Side-chain swaps in a minibinder against an IF-2 N-terminal domain protein

The target is a translation initiation factor IF-2 N-terminal domain-containing protein from Bacteria candidate phyla.

Target sequence, possibly one domain of the protein: MAISIEKISKELEIPEDQLIKYGLKAFLEKELILTKEDISILQERYRVKEIKELEEKIKKKEIPSHPAWEDLIQWENILKQKNKLDSLLGTLV

Starting minibinder sequence: MISRRVKELLKILRSLKEELEKENGPLSRSTRAAIVAPLSAASSALTARSGISRSERSLLLNAILDVIEAVIKKLESQ

Modelled complex:
Amino acid sequence: MAISIEKISKELEIPEDQLIKYGLKAFLEKELILTKEDISILQERYRVKEIKELEEKIKKKEIPSHPAWEDLIQWENILKQKNKLDSLLGTLV
Amino acid sequence: MISRRVKELLKILRSLKEELEKENGPLSRSTRAAIVAPLSAASSALTARSGISRSERSLLLNAILDVIEAVIKKLESQ
């Protein structure tokens, strides 16, 4: 038997809209944790705190541009996703 | 390269975003029923060891977040 959001809502006595909010919040919080872990990996790989420090190391040729250049682009994309996750979570609170 | 599965999920999510943005007023009952399966399928694709690429994962996540944003706007516009 398939369990629907309507059945769960009745059984837990939680309105459907609130149940949807709980599910969205749980998803966003999980993705935010994963996003922070991805940033941590880049910080450790290049021994920097912030993306600007990595960019400066590449520009000053303190490290080879490959694969650091690709990781910089990845870091920029991760920050955009983190900012979106933070914004959406803030709206739900 | 984007797999057929990811392409289909992206098409569904983008269509759902458009439907949510066009719908007047708060989140309708039919829309509540319609969003669960696509979001669940897309969320499962993100977490599965199905071999989706990093770029596929990023596209899928962005599309999911666009749908979530549209849903939140509906839920808060009472």
């Amino acid at each position: 038997m398939a369990i629907s959001i309507e059945k769960i809502s009745k059984e837990l006595e939680i309105p459907e809209d609130q149940l949807i909010k709980y599910g969205l919040k749980a998803f966003l919080e999980k993705e935010l944790i994963l996003t922070k872990e991805d940033i941590s990996i880049l910080q450790e790989r290049y021994r920097v705190k912030e993306i600007k420090e990595l960019e400066e190391k590449i520009k000053k040729k303190e490290i080879p541009s490959h694969p650091a250049w690709e990781d910089l682009i990845q870091w920029e994309n991760i920050l955009k996703q983190k900012n979106k996750l933070d914004s959406l979570l803030g709206t739900l609170v | 390269m984007i797999s057929r599965r990811v392409k289909e999920l992206l098409k569904i999510l983008r269509s759902l975003k458009e439907e949510l943005e066009k719908e007047n007023g708060p989140l309708s009952r039919s829309t509540r029923a319609a969003i669960v399966a696509p979001l669940s399928a897309a969320s499962s694709a993100l977490t599965a060891r199905s071999g989706i690429s990093r770029s596929e994962r990023s596209l899928l996540l962005n599309a999911i977040l666009d749908v979530i944003e549209a849903v939140i706007k509906k839920l808060e516009s009472q």

All structures and binding effects described here are computed predictions, and none has been measured.

Problem 1. How does R32I, a swap in helix 2 of the binder, compare with the starting design?

Solution. It ranks worse and is dropped. R32 rests against target E16 and I20 and forms a salt bridge with D17. Isoleucine keeps I20 and reaches target I5 but leaves both acidic residues, suggesting that the added nonpolar contact is a poor trade here.

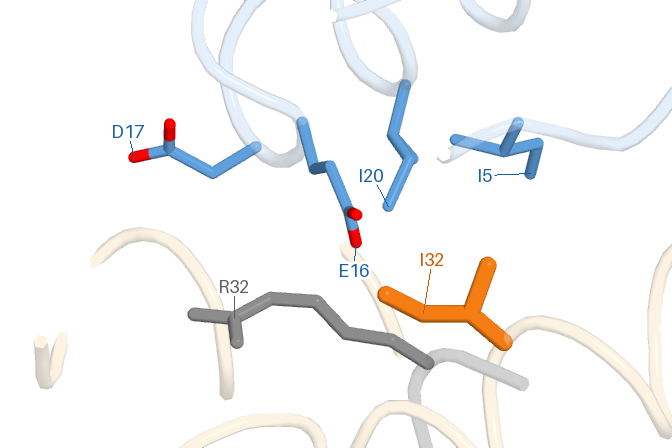
R32I is shown with target I5, E16, D17 and I20, with the old side chain gray, the new one orange and target residues blue. Only one of the repeated predictions is pictured each time, with dashes for its possible hydrogen bonds; some don't hold up in repeat predictions, and the text doesn't count them.

Problem 2. What happens when A37E puts an acidic side chain on the binder's helix 2?

Solution. Predicted affinity is higher, making this the best design so far. Neither alanine nor glutamate holds a steady target contact, while binder V36 loses target I5 and binder I72 loses target T91. The contacts do not explain the gain. A37E is carried forward.

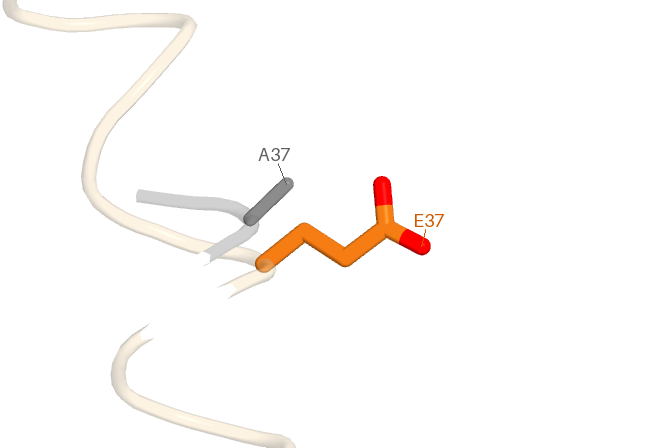
A37E is shown with no target residue close enough to draw.

Problem 3. How does the binder fare with V36A in helix 2 and R54M in helix 3?

Solution. It ranks far worse than the best design so far, and neither swap is kept. Position 36 has no steady partner before or after, and methionine lies against target Q74 as arginine does. Binder I35 loses target I20. This step alone cannot divide the damage between the swaps.

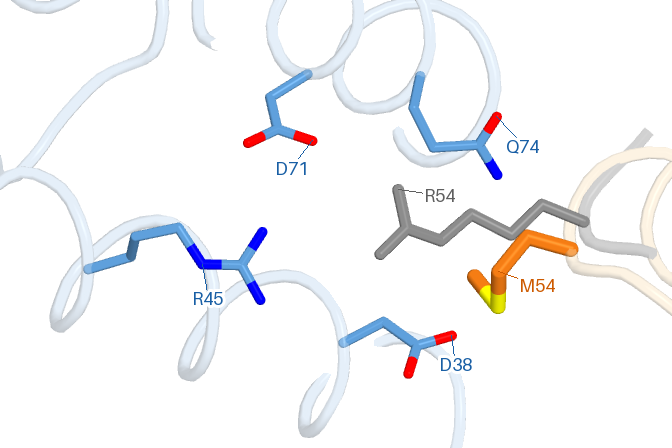
R54M is shown with target D38, R45, D71 and Q74.

Problem 4. What does N62S, which shortens a polar side chain in binder helix 3, do to the complex?

Solution. The swap is predicted to destabilize it and is discarded. N62 grazes target Q81, whereas serine has no lasting contact. Binder V36 regains target I5. Serine's shorter reach may matter, though such a faint contact is thin evidence.

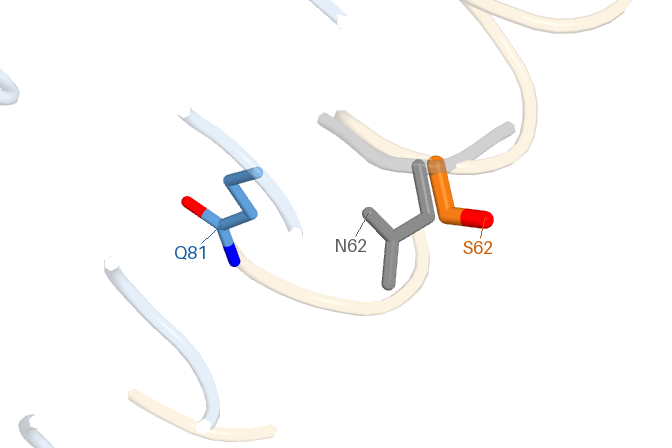
N62S is shown beside target Q81.

Problem 5. I68T introduces a hydroxyl group into binder helix 3. How does predicted affinity respond?

Solution. It is much lower, so isoleucine stays. I68 nestles among target L24, F27 and L28. Threonine keeps both leucines and reaches target L88 but loses F27, as does binder L61. A smaller, polar side chain probably fills this hydrophobic patch poorly, and burying a hydroxyl without a partner is generally costly.

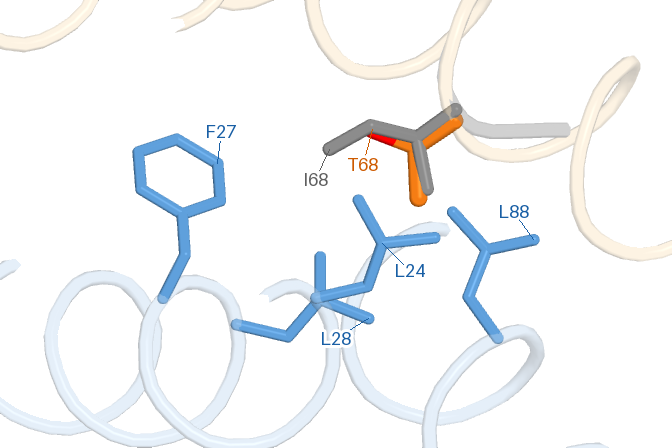
I68T is shown among target L24, F27, L28 and L88.

Problem 6. Where does the binder rank with R54M as the only new swap?

Solution. It ranks worse than the best design so far, which keeps R54. Both side chains touch target Q74, and binder I35 again loses target I20, so the local contacts offer no clear cause. The larger drop in step 3 suggests that V36A adds a cost of its own there.

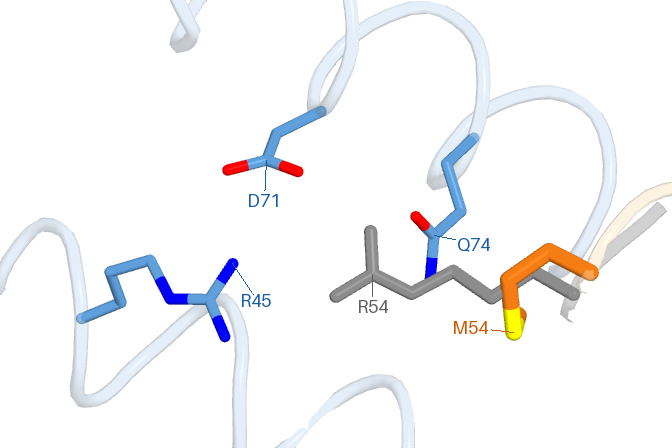
R54M is shown with target R45, D71 and Q74.

Problem 7. What follows when A33S, in binder helix 2, accompanies N62S?

Solution. Predicted affinity is about the same, and the best design so far stands. Position 33 has no steady target contact either way. Position 62 gives up its light touch on target Q81, and binder S58 loses its hydrogen bond to that residue. Since N62S alone ranks worse, A33S may offset it, but the contacts do not show how.

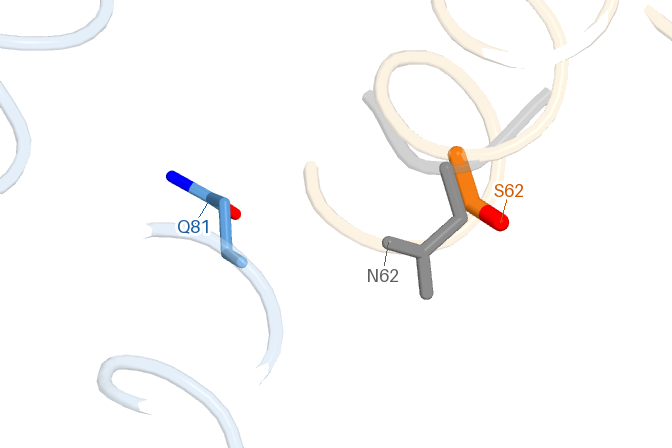
N62S is shown with target Q81.

Problem 8. R32M places a long, uncharged side chain in binder helix 2. What is the effect?

Solution. The design ranks worse, and the swap is set aside. In the best design so far, R32 forms salt bridges with target E16 and D17. Methionine preserves the packing against E16 and I20 but cannot pair charges, and binder I35 loses target I20. Either loss could contribute in this setting.

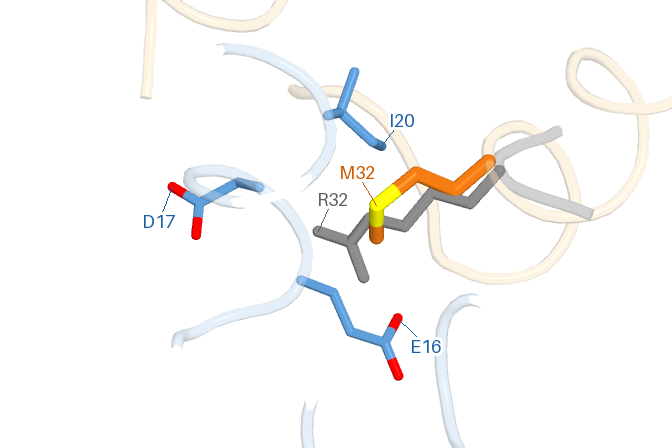
R32M is shown with target E16, D17 and I20.

Problem 9. How do R29S and L46M, both in binder helix 2, affect the complex?

Solution. Together they are predicted to stabilize it, and both join A37E in the best design so far. R29 forms salt bridges with target E6 and E16, whereas serine has no steady partner. Methionine takes over leucine's contact with target F27. Its flexible chain may fit the aromatic ring better, but neither swap is tested alone, so the credit belongs to the pair.

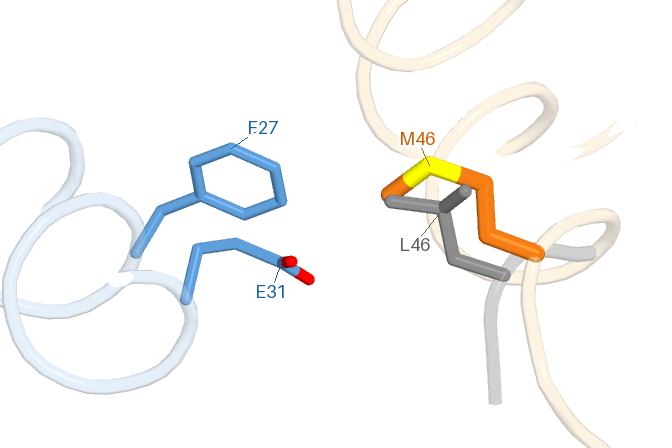
L46M is shown with target F27 and E31.

Problem 10. What comes of combining R32K in binder helix 2 with L61R in helix 3?

Solution. Predicted affinity is lower, and neither swap is retained. Lysine keeps arginine's contacts, including both salt bridges. L61 lies against target F27, E31 and Q81; arginine there pairs with E31 and hydrogen-bonds to Q81 but leaves F27. Binder R57 loses its own bridge to E31, and binder I35 loses target I20. The new bridge may simply displace an old one at the expense of nonpolar contact.

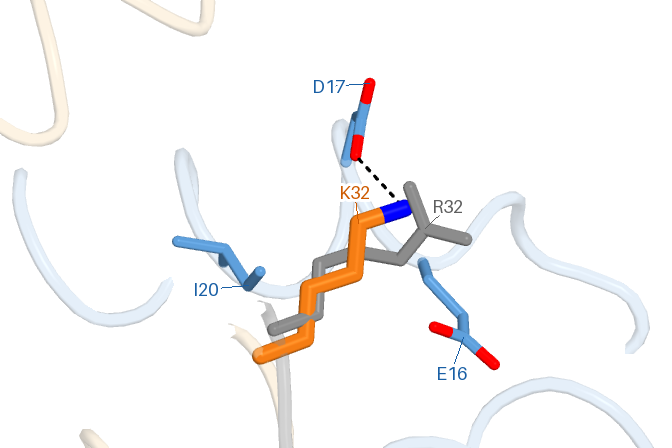
R32K is shown with target E16, D17 and I20.

Problem 11. V36A and V71A trim valines in binder helices 2 and 3. How does the design rank?

Solution. It ranks far worse, so both valines stay. V36 now touches target I3 and I5, and alanine reaches neither. V71 sits against target L24, which alanine only brushes. Binder I35 also loses target I20, and binder S58 and N62 lose hydrogen bonds to target Q81. Reduced hydrophobic packing is a likely cause, although each swap's share is unknown.

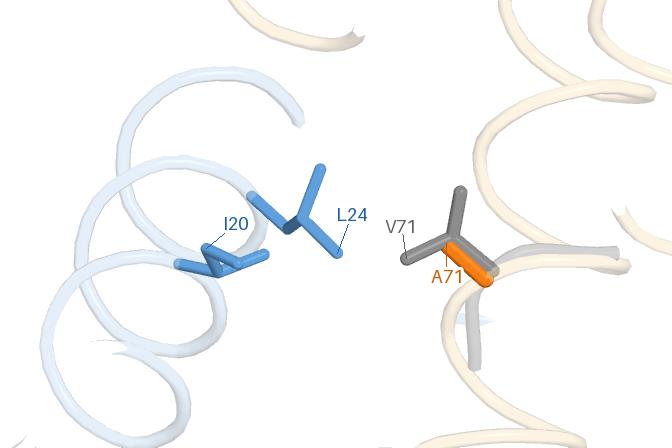
V71A is shown with target I20 and L24.

Problem 12. What is predicted for R54K and I64K, which put two lysines in binder helix 3?

Solution. The pair is predicted to destabilize the complex greatly and is rejected. At position 54, contact with target Q74 becomes faint. K64 still meets target F27, but brings a charge to a site where isoleucine offers a purely nonpolar surface, a plausible penalty that this step does not isolate. Binder I35 and V36 also lose target I20 and I3, respectively.

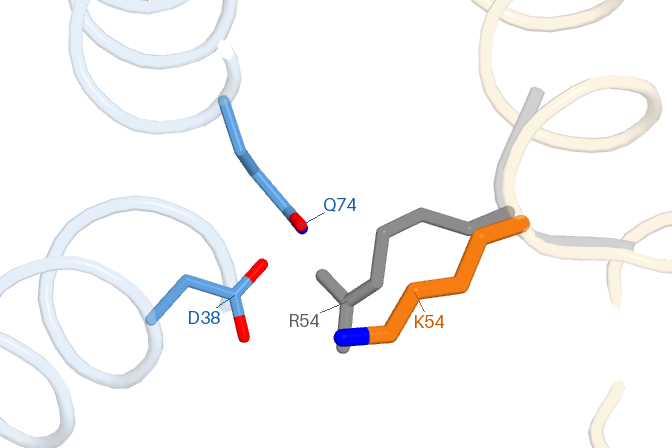
R54K is shown with target D38 and Q74.

Problem 13. How do R54M and L61R behave together in binder helix 3?

Solution. The design ranks about level with the best design so far and is not adopted. M54 keeps target Q74 and adds D38, I41, L42 and I78. R61 leaves target F27 and E31, hydrogen-bonds to T35 and Q81, and forms a salt bridge with D38. Binder L39 gains target F27 as binder M46 loses it. Gains and losses seem to balance in this rearranged interface, even though each swap appears in earlier designs that rank worse.

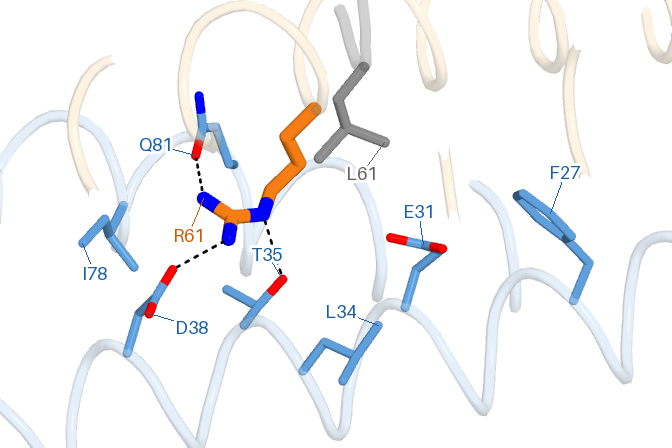
L61R is shown with target F27, E31, L34, T35, D38, I78 and Q81.

Problem 14. What does the binder swap A33S do by itself?

Solution. It leaves predicted affinity essentially unchanged and is not carried forward. Neither residue engages the target steadily, which fits a neutral result, although binder V36 loses target I3.

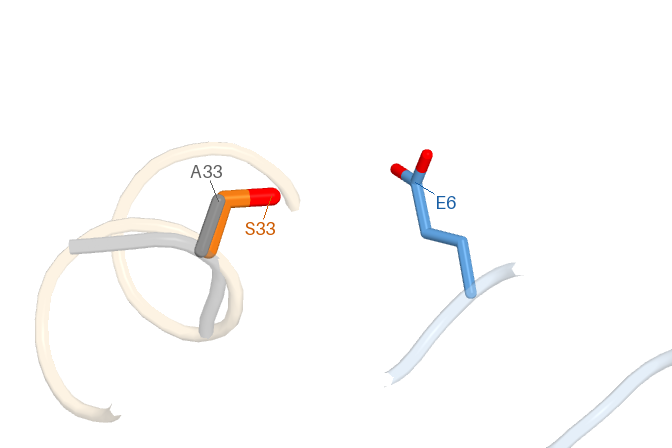
A33S is shown with target E6.

Problem 15. How does R32M fare now that the binder carries R29S and L46M?

Solution. It ranks about the same, and R32 stays. The salt bridges to target E16 and D17 disappear, but methionine lies against both residues and I20, and binder S29 gains a hydrogen bond to E16. Unlike in step 8, binder I35 keeps target I20. These contacts may compensate, suggesting that the value of the charge depends on its neighbors.

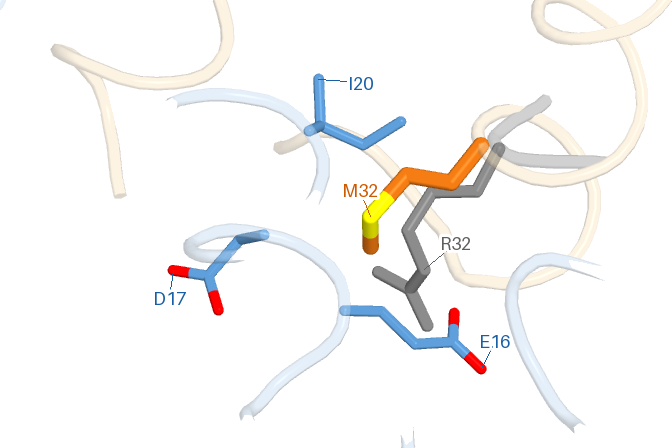
R32M is shown beside target E16, D17 and I20.

Problem 16. E69Q turns an acid in binder helix 3 into an amide. What is the result?

Solution. Predicted affinity is lower, so glutamate remains. Both side chains touch target L88, but only E69 forms a salt bridge with target K84. Binder D66 picks up K84, while binder S58 loses its hydrogen bonds to target Q81 and binder I35 loses target I20. The substitute bridge apparently does not cover these losses.

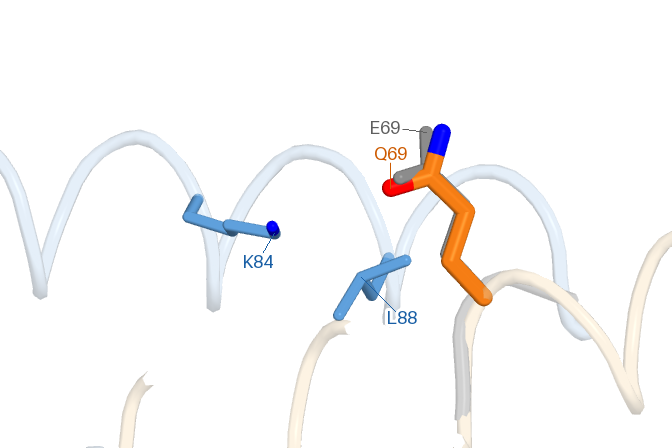
E69Q is shown with target K84 and L88.

The best design overall comes from step 9. It carries R29S, A37E and L46M, ranks better than the start, and has a confidently predicted interface.

Final sequence: MISRRVKELLKILRSLKEELEKENGPLSSSTRAAIVEPLSAASSAMTARSGISRSERSLLLNAILDVIEAVIKKLESQ

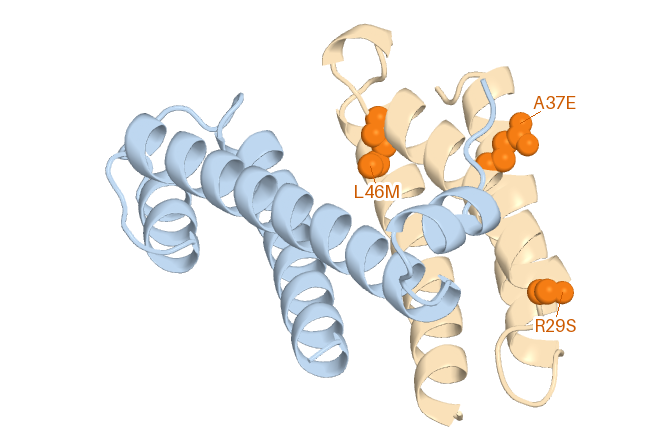
The whole final complex is shown with the target pale blue, the binder pale orange and side chains that differ from the start as orange spheres.

The predictions favor a binder that covers the target's hydrophobic surface with substantial nonpolar side chains. Binder M46, L61, I64 and I68 surround target F27, with I68 also meeting L24 and L28. Binder V71 covers target L24, and binder I35 and V36 cover target I20, I3 and I5. Binder L65 and I72 extend this face toward target L88, though neither is varied.

Around that core, the favored design pairs binder E69 with target K84, binder R57 with target E31, and binder R32 with target E16 and D17, although methionine is tolerated at 32 once R29S and L46M are present. Single swaps favor arginine at binder position 54, beside target Q74, and asparagine at 62, beside target Q81. Glutamate is favored at binder position 37 for reasons the contacts leave open.

The predictions argue against threonine at binder position 68 and, on the evidence of paired swaps, against lysine at 64 or alanine at 36 and 71. They also caution against judging by salt bridges alone, since the best design gives up those of binder R29.